Supplementary Note: Computed effects of nanobody mutations at a helical surface of an inositol monophosphatase family protein

The target is an inositol monophosphatase family protein from Nocardioidaceae, and the sequence shown may be one domain of it. Proteins of this family typically remove phosphate groups from small molecules such as inositol monophosphate. The binder is a nanobody of 115 residues. All structures and all binding outcomes in this note are computed; none is measured, and whether any of these designs really binds is unknown.

Target sequence: MPLTTDAVMELMQSVAAEVITPRFRSLSQSQIHEKKPGDLVTVADREAEALLTRALQDAYPEAVILGEEHYAESPSLMGKFRAAGHGFTVDPVDGTKNFVNGSKDHAVMIAEVLDGVTVRGWIWQPEHGQAWVAERGGGVR

Starting nanobody sequence: QVQLVESGGGLVQAGGSLRLSCAASGFTSPPIITYWYRQAPGKEREWVAAIIGSGGITEYADSVKGRFTISRDNAKNTVYLQMNSLKPEDTAVYYCYVLSRSTYWGQGTQVTVSA

The two are predicted to dock like this:
């Protein structure tokens, strides 16, 4: 049961408003973690990934959802993603260093992959109010 | 505490209509998605309809598209499922499911459609 491209964008915007935007320039030290040198994660990343992953999994029970943080914890997820034939990649805060440093240059990103081919993509920049969507054969808007 | 209370189920003849309600209370943040699911005897629970975000984008399973309508009344914190042209295969327990910061299920309301 597919979500339309606009429904996924609405989901991304709603998740960002709930768990990302309230933390912009409002994080404590305990909410920021360094996974590796130069590789940051925050409570906003983890909460947004969990919500987006749940929503996508609910809509696409057979799909594998490859979240950045989930992959870091369970690297075998990449093999499952490749084998499944249908999946989504989720980057809940692309530009986490920018987010932590108070820069508006960060985004929520999702891609849908069918048999190794990206068929839909979404970018939402909460602090710029800018959205981009792409469908295979449909251009960028 | 969060509560979801479904109502509006019952017995109806094929071709009839019912309106289900999911009344929500105790939420500290707005729901991100509200779904209706259903489960027929001996079957797995299946998705029926969803209403997404503050913009109220709606989605439907193919089996109910054109017959069912999901809607929301924000003043009452209530989501509805209007079910028209009911068929015996629509017989199930209908559940409200809310995704917010957590997930919540209602207790379900029985819908029985007789031939």
């Amino acid at each position: 049961m597919p979500l339309t491209t606009d429904a996924v964008m609405e989901l991304m915007q709603s998740v960002a408003a709930e768990v990302i935007t309230p933390r912009f320039r409002s994080l404590s030290q305990s909410q920021i973690h360094e996974k590796k040198p130069g590789d940051l994660v925050t409570v906003a990343d983890r909460e947004a990934e969990a919500l987006l992953t749940r929503a996508l999994q609910d809509a696409y029970p057979e799909a594998v959802i490859l979240g950045e943080e989930h992959y870091a914890e369970s690297p075998s997820l990449m093999g499952k993603f490749r084998a499944a034939g249908h999946g989504f990649t989720v980057d809940p805060v692309d530009g986490t260093k920018n987010f932590v440093n108070g820069s508006k240059d960060h985004a929520v990103m999702i891609a849908e992959v069918l048999d190794g081919v990206t068929v839909r993509g979404w970018i939402w920049q909460p602090e710029h109010g800018q959205a981009w969507v792409a469908e295979r054969g449909g251009g960028v808007r | 505490q969060v509560q979801l209370v479904e109502s509006g189920g019952g017995l109806v003849q094929a071709g009839g209509s019912l309106r289900l309600s999911c009344a929500a209370s105790g939420f500290t943040s707005p729901p991100i998605i509200t779904y209706w699911y259903r489960q027929a005897p001996g079957k797995e629970r299946e998705w029926v309809a969803a209403i997404i975000g503050s913009g109220g984008i709606t989605e439907y399973a193919d089996s109910v598209k054109g017959r069912f309508t999901i809607s929301r009344d924000n003043a009452k914190n209530t989501v509805y499922l209007q079910m028209n042209s009911l068929k015996p295969e629509d017989t199930a327990v209908y559940y409200c499911y809310v995704l917010s910061r957590s997930t919540y299920w209602g207790q379900g309301t029985q819908v029985t459609v007789s031939a």

The site on the target consists of a short N-terminal loop, Met1 to Thr4, and helical residues that fall between Asp6 and Arg23 and between Glu47 and Asp58. Its surface is mixed. Leu3, Ala7, Leu11, Val15, Val19, Leu51 and Ala55 offer nonpolar contacts, Asp6, Glu10, Glu18, Glu47 and Asp58 carry negative charge, and Arg23 and Arg54 carry positive charge.

In the starting model, all three CDRs of the nanobody meet this surface. In CDR1, Ser29 hydrogen-bonds to target Glu18, Ile32 packs against Val15 and Leu51, and Ile33 packs against Leu11. In CDR2, Ile52 and Ile57 lie on the first helical stretch, the backbones of Ser54 and Gly55 hydrogen-bond to Glu10, and Glu59 reaches Thr4 and Ala7. In CDR3, Tyr97, Leu99 and Thr103 gather around Arg54, while Arg101 sits among Glu18, Val19 and Glu47. Framework residue Trp47 covers Met1. Each mutation below is in the nanobody, and each candidate is compared with the parent sequence, meaning the best design so far.

Candidate 1. The mutation is p.Arg101Lys, in CDR3. In the parent sequence, Arg101 forms salt bridges with target Glu18 and Glu47, hydrogen-bonds to the backbone of Glu18 and packs against Val19, with the like charge of Arg23 close by. The change is predicted to be harmless, and the parent sequence stays as it is. Lys101 makes only slight contact with Val19, Glu47 and Leu51, and Leu99 no longer packs against Leu51. Lysine keeps the positive charge beside two acidic residues, which may offset the lost contacts.

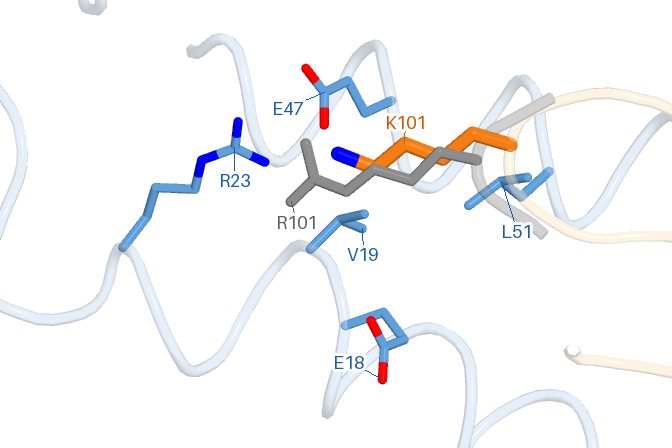
Close-up of p.Arg101Lys with target residues Glu18, Val19, Arg23, Glu47 and Leu51; the old side chain is gray, the new one orange and the target blue. In every panel, a dashed line is a polar contact in that particular model; some don't hold up in repeat predictions, and the text doesn't count them.

Candidate 2. Two mutations come together, p.Tyr35Gly in CDR1 and p.Ile52Val in CDR2. Tyr35 only grazes target Ala55 and Asp58, whereas Ile52 packs against Ala7, Glu10 and Leu11. Predicted affinity is lower, so neither mutation is kept. Val52 holds the same three contacts, and Gly35 has no steady contact with the target. Elsewhere, Trp47 gains packing on Pro2 and the Ser54 backbone gains a hydrogen bond to Ser14, but Tyr97 loses its hydrogen bond to Arg54 and Thr103 its packing there. The weakened contacts around Arg54 may explain the drop, though the pair cannot be separated.

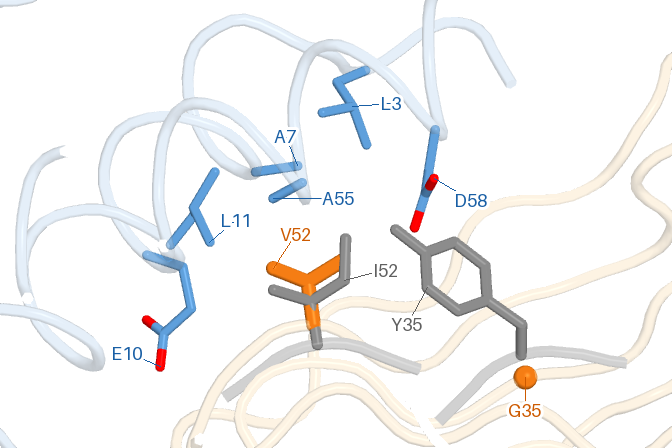
Close-up of p.Tyr35Gly and p.Ile52Val with target residues Leu3, Ala7, Glu10, Leu11, Ala55 and Asp58.

Candidate 3. The same CDR1 tyrosine, with its light contact to Ala55 and Asp58, is now replaced by a greasy side chain of moderate size: p.Tyr35Leu. The mutation is predicted to be strongly harmful, and the parent sequence is unchanged. The model no longer places the nanobody on the target with any confidence, so there are no new contacts to interpret. One possibility is that a purely nonpolar side chain is poorly suited to a position next to charged Asp58.

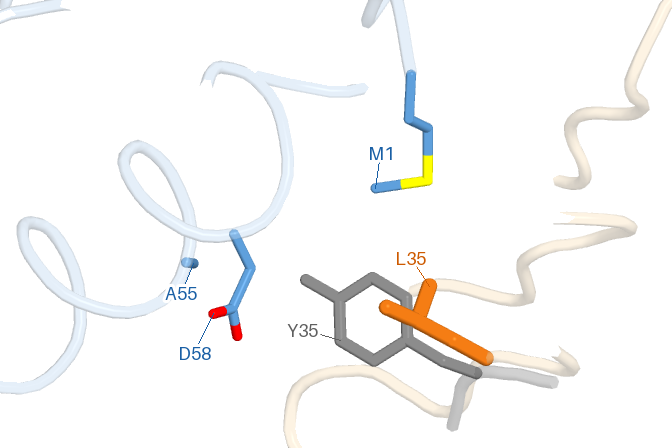
Close-up of p.Tyr35Leu with target residues Met1, Ala55 and Asp58.

Candidate 4. The mutation is p.Gly55Ser, in CDR2. Gly55 has no side chain to offer, and its link to the target is a hydrogen bond from its backbone to Glu10. With serine in its place, the modelled interaction gets plainly stronger, and p.Gly55Ser is carried forward in the parent sequence. Ser55 keeps the backbone hydrogen bond and adds a second one to Glu10, while Leu99 loses its packing on Leu51. A small polar side chain beside an acidic residue is a natural match, and the added hydrogen bond probably accounts for the gain.

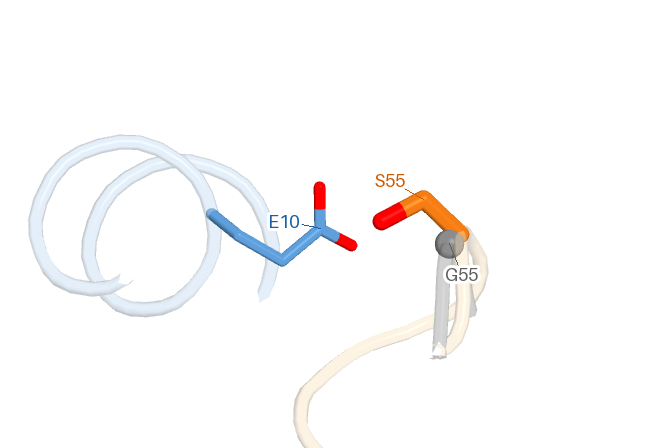
Close-up of p.Gly55Ser with target residue Glu10.

Candidate 5. This candidate combines p.Ile33Met in CDR1 with p.Arg101Tyr in CDR3. Ile33 packs against target Leu11; Arg101 forms salt bridges with Glu18 and Glu47 and packs against Val19. Predicted affinity is far lower, and both mutations are dropped. Met33 still packs against Leu11, and Tyr101 hydrogen-bonds to and packs against Glu47. Tyr35 and Leu99 also pick up contacts, with Asp58 and Leu51 respectively. Tyrosine cannot replace the positive charge of arginine between two glutamates, which may be part of the reason, but the mutations were not tested apart in this setting.

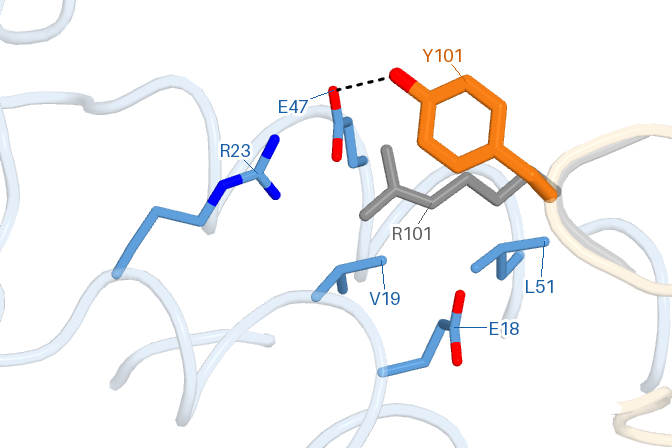
Close-up of p.Arg101Tyr with target residues Glu18, Val19, Arg23, Glu47 and Leu51.

Candidate 6. In CDR2, p.Ala50Val enlarges a small side chain that has no steady contact with the target. The effect on predicted affinity is negligible, and alanine stays in the parent sequence. Val50 makes no steady contact either. Around it, Leu99 shifts its packing from Arg54 to Leu51, and Arg101 packs against Glu18. The extra bulk seems to be accommodated without reaching the target, in keeping with a neutral result.

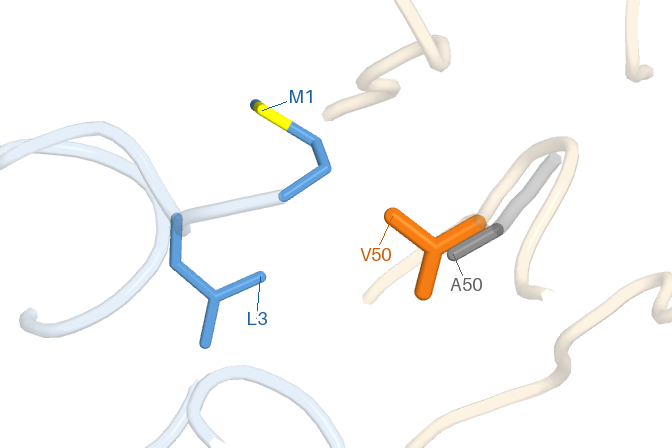
Close-up of p.Ala50Val with target residues Met1 and Leu3.

Candidate 7. The mutation p.Gly53Ala adds a single methyl group in CDR2, at a glycine that lies lightly against target Glu10 and Ser14. It is predicted to be severely harmful, and Gly53 is retained. The model finds no dependable placement for the altered nanobody. Glycine can adopt backbone shapes that alanine cannot, and it takes up less room near the helix; either property may matter here, although the contacts do not show which.

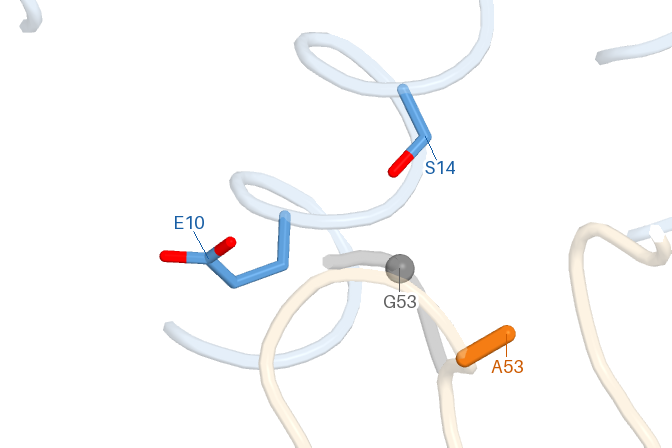
Close-up of p.Gly53Ala with target residues Glu10 and Ser14.

Candidate 8. The mutation is p.Leu99Tyr, in CDR3, where the leucine packs against target Arg54 and Ala55. The modelled interaction gets weaker, and leucine remains. This happens even though Tyr99 touches Leu51, Arg54 and Ala55, hydrogen-bonds to the backbone of Leu51, and is accompanied by new backbone hydrogen bonds from Ser100 and Arg101 to Arg54. The cost appears elsewhere: Ile32 loses Val15, while Ile33 and Ile52 both lose Leu11. The larger ring probably buys its local contacts at the expense of nonpolar packing under CDR1 and CDR2.

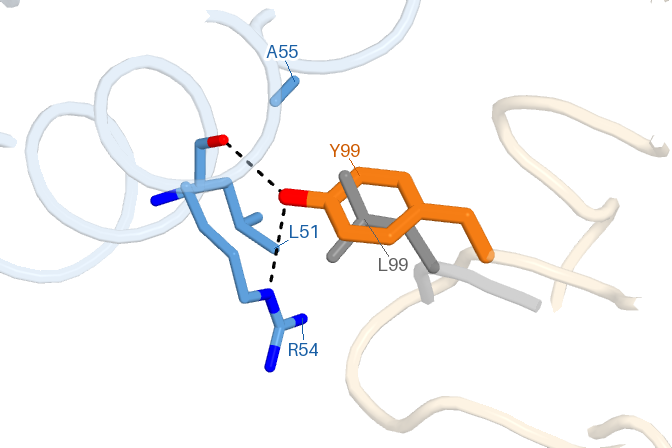
Close-up of p.Leu99Tyr with target residues Leu51, Arg54 and Ala55.

Candidate 9. Position 101 is changed again, this time alone, as p.Arg101Pro. The arginine's salt bridges with Glu18 and Glu47 and its packing on Val19 are all at stake. Predicted affinity is lower, and arginine is kept. Pro101 packs against Glu18 and Leu51, Ile32 gains contact with Glu18, and Leu99 trades Ala55 for Leu51. Packing alone does not seem to make up for a lost positive charge next to two acidic residues.

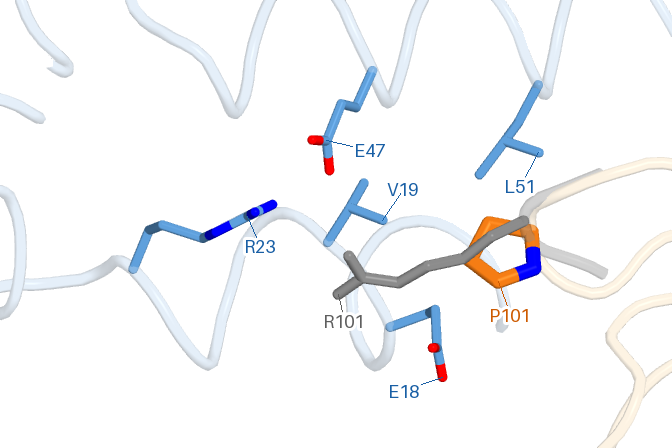
Close-up of p.Arg101Pro with target residues Glu18, Val19, Arg23, Glu47 and Leu51.

Candidate 10. In CDR1, p.Ile33Val shortens the side chain that packs against target Leu11. The mutation is predicted to be harmless, and the parent sequence keeps isoleucine. Val33 makes only faint contact with Leu11, as expected for a smaller side chain. The contact given up appears to contribute little to the computed binding.

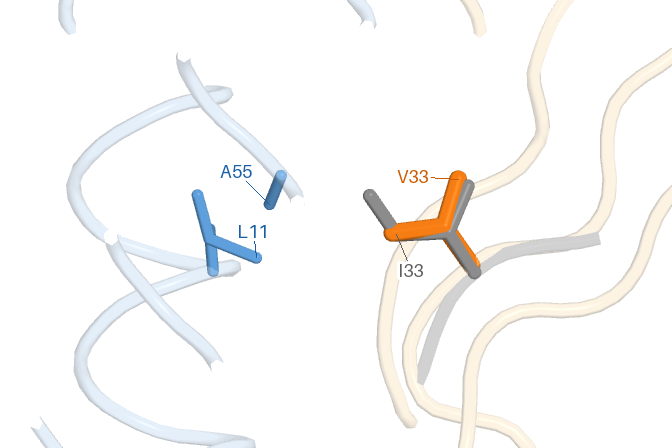
Close-up of p.Ile33Val with target residues Leu11 and Ala55.

Candidate 11. Here p.Tyr35Thr puts a small polar residue in CDR1 where the tyrosine only brushes target Ala55 and Asp58. The change is predicted to be clearly helpful, and p.Tyr35Thr joins p.Gly55Ser in the parent sequence. Thr35 has no steady contact with the target, so the contacts do not explain the gain. The benefit may come from within the nanobody, where a smaller side chain needs less space.

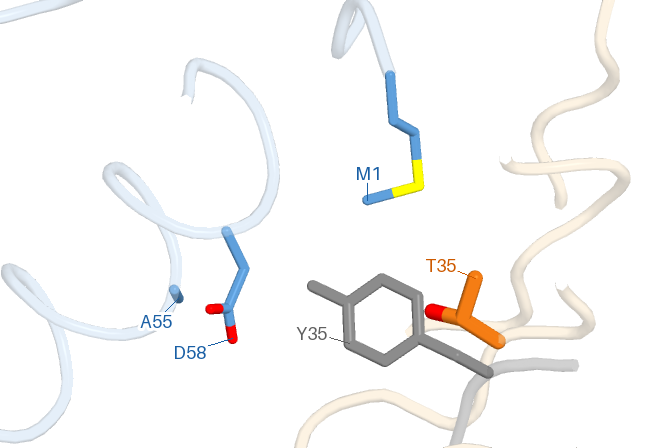
Close-up of p.Tyr35Thr with target residues Met1, Ala55 and Asp58.

Candidate 12. The mutation p.Ser54Phe places a large aromatic ring in CDR2, at a residue whose backbone hydrogen-bonds to target Glu10. Predicted affinity is essentially unchanged, and serine stays. The backbone of Phe54 hydrogen-bonds to both Glu10 and Ser14, but neighbouring Ile52 loses its packing on Ala7 and Glu10. The gain and the losses may simply cancel.

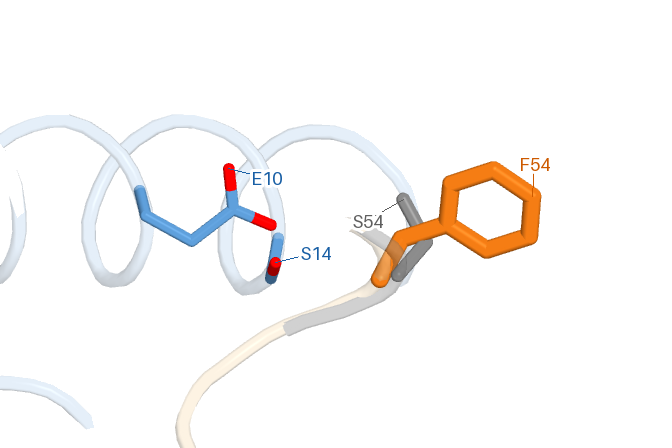
Close-up of p.Ser54Phe with target residues Glu10 and Ser14.

Candidate 13. Two mutations are combined, p.Ile33Val in CDR1 and p.Glu59Leu in CDR2. Ile33 packs against target Leu11. Glu59 hydrogen-bonds to Thr4, both to its backbone and to its side chain, and packs against Thr4 and Ala7. Together the changes make the modelled interaction plainly stronger, and both enter the parent sequence alongside p.Tyr35Thr and p.Gly55Ser. Val33 barely reaches Leu11, Leu59 packs against Leu3 and Ala7, and Ile52 loses its contact with Ala7. An uncharged side chain may suit this largely nonpolar corner better than glutamate. Since p.Ile33Val alone was neutral in an earlier parent sequence, p.Glu59Leu is the likelier source of the gain, but it was not tested alone.

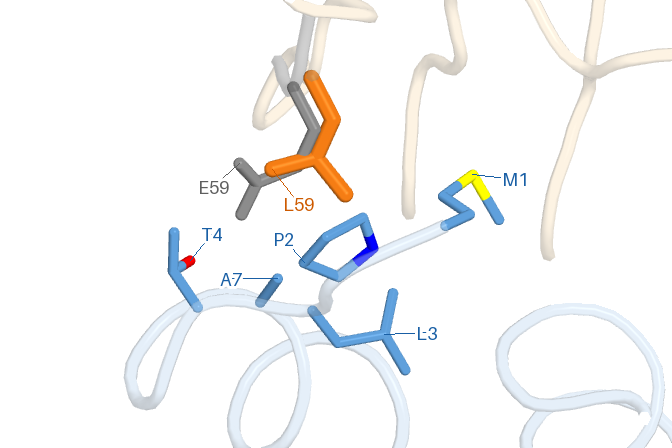
Close-up of p.Glu59Leu with target residues Met1, Pro2, Leu3, Thr4 and Ala7.

Candidate 14. The mutation p.Ser54Phe returns, now in the updated parent sequence, where the Ser54 backbone still hydrogen-bonds to Glu10. Once more there is no meaningful shift in predicted affinity, and serine is retained. The backbone of Phe54 again bonds to Glu10 and Ser14, its ring packs against Ser14 and Ala17, and Pro30 gains contact with Glu18. The added contact area brings no computed benefit, perhaps because an aromatic ring gains little beside a polar serine and a small alanine.

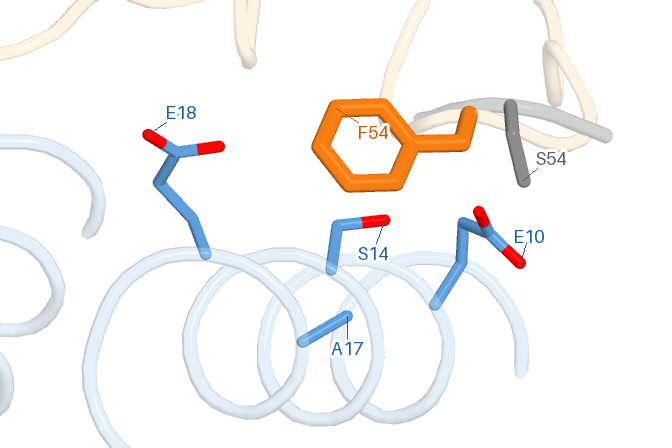
Close-up of p.Ser54Phe with target residues Glu10, Ser14, Ala17 and Glu18.

Candidate 15. This candidate joins p.Ser54Asp in CDR2 with p.Arg101Gly in CDR3. The backbone of Ser54 hydrogen-bonds to Glu10, and Arg101 holds its salt bridges with Glu18 and Glu47 along with its packing on Val19. The pair is predicted to be profoundly harmful, and neither change is adopted. No credible complex emerges from the model. Both mutations make the nanobody less positive opposite an acidic surface, so charge is a plausible cause, but their separate shares are unknown.

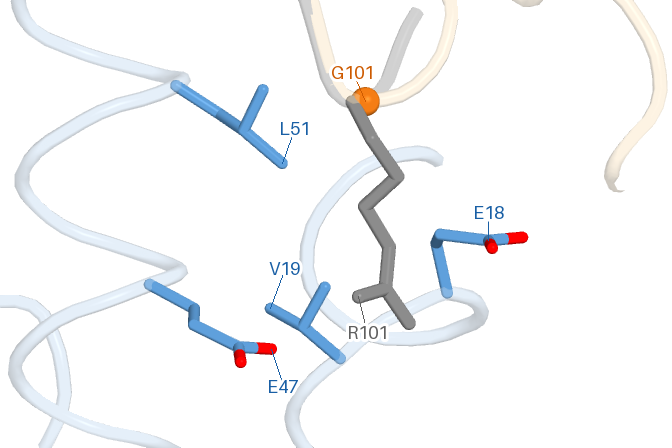
Close-up of p.Arg101Gly, laid onto the earlier design's pose, with target residues Glu18, Val19, Glu47 and Leu51.

Candidate 16. In CDR3, p.Thr103Glu gives a negative charge to a residue that packs against target Arg54. Predicted affinity falls sharply, and threonine stays. The model offers no reliable pose for this variant. Attraction to Arg54 might have been expected, so the result is not readily explained; repulsion from nearby Asp58 is one possibility.

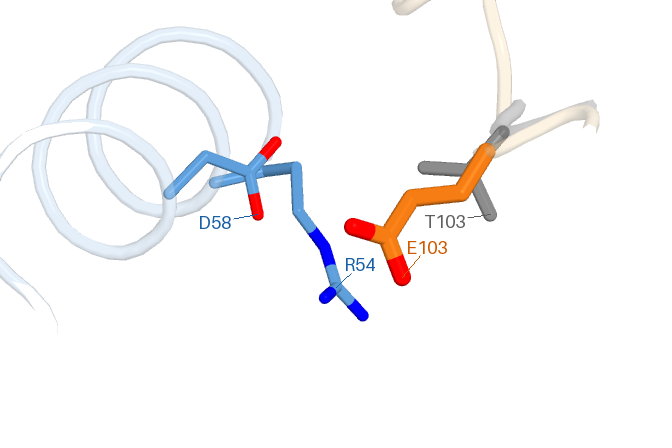
Close-up of p.Thr103Glu, laid onto the earlier design's pose, with target residues Arg54 and Asp58.

Candidate 17. The mutation p.Ser29His enlarges a CDR1 residue that hydrogen-bonds to target Glu18. It is predicted to be harmless, leaving the parent sequence as it was. His29 keeps the hydrogen bond and also packs against Glu18, as does Pro30. Since serine already satisfies the main polar contact, the added size may have little left to improve.

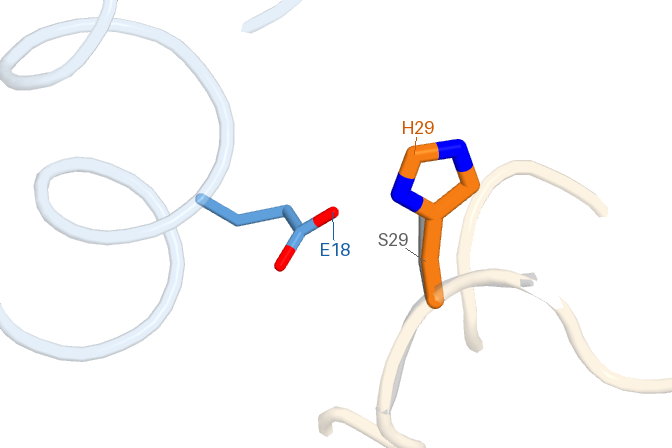
Close-up of p.Ser29His with target residue Glu18.

Candidate 18. The histidine change p.Ser29His is paired with p.Leu59Gln in CDR2. Ser29 hydrogen-bonds to Glu18, and Leu59 packs against Leu3 and Ala7. The computed outcome is level with the parent sequence, which therefore keeps serine and leucine. His29 and Pro30 pack against Glu18 as before, and Arg101 gains a hydrogen bond to the backbone of Glu18. Gln59 packs against Leu3 and hydrogen-bonds to Thr4 and to the backbones of Pro2 and Thr4. These polar contacts may merely replace the nonpolar packing that leucine provides.

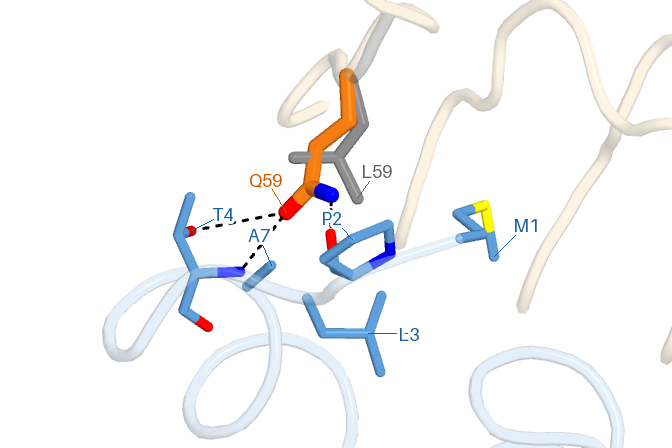
Close-up of p.Leu59Gln with target residues Met1, Pro2, Leu3, Thr4 and Ala7.

The best design overall is the one reached with candidate 13. It carries p.Ile33Val, p.Tyr35Thr, p.Gly55Ser and p.Glu59Leu, and its predicted affinity is far higher than that of the starting nanobody. The model places it on the target with confidence.

Final nanobody sequence: QVQLVESGGGLVQAGGSLRLSCAASGFTSPPIVTTWYRQAPGKEREWVAAIIGSSGITLYADSVKGRFTISRDNAKNTVYLQMNSLKPEDTAVYYCYVLSRSTYWGQGTQVTVSA

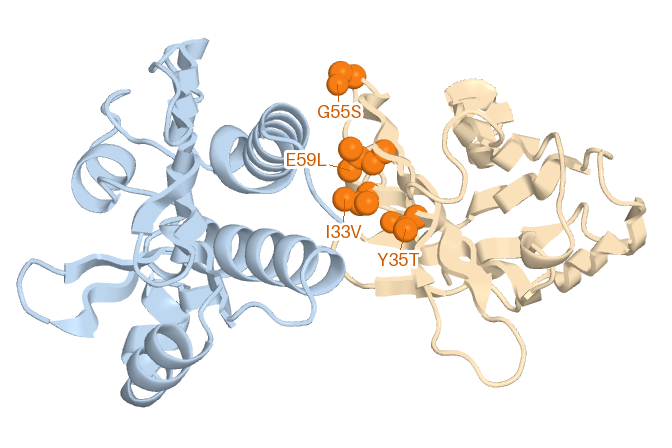
The whole final complex, with the target in pale blue, the nanobody in pale orange and the side chains that differ from the start as orange spheres.

What this target wants from a binder, as far as the predictions go, is a nonpolar core with well-placed polar and positively charged contacts around it. In the final model, Ile32, Ile52 and Ile57 supply much of the nonpolar packing on the helices, and Trp47 covers Met1 and Pro2. Position 99 favors leucine; tyrosine there gains local contacts but lowers predicted affinity.

Opposite Glu18 and Glu47, position 101 favors a positive charge. Lysine is tolerated and proline is not, while the large losses with tyrosine and glycine came with second mutations. At position 55, serine is favored for its additional hydrogen bond to Glu10. Position 54 works mainly through its backbone and accepts serine or phenylalanine; aspartate appeared only in a failing pair. Serine and histidine serve about equally at position 29.

Position 59 seems to prefer an uncharged side chain, leucine or glutamine, over glutamate, although neither was tested alone. Position 33 tolerates valine or isoleucine, and position 50 alanine or valine. Threonine is favored at position 35, for reasons the contacts do not reveal, and leucine is best avoided there. The predictions also advise against alanine in place of Gly53 and against glutamate in place of Thr103, which packs on Arg54. Tyr97, which bonds to Asp58, was never varied, so its importance rests on the modelled contacts alone.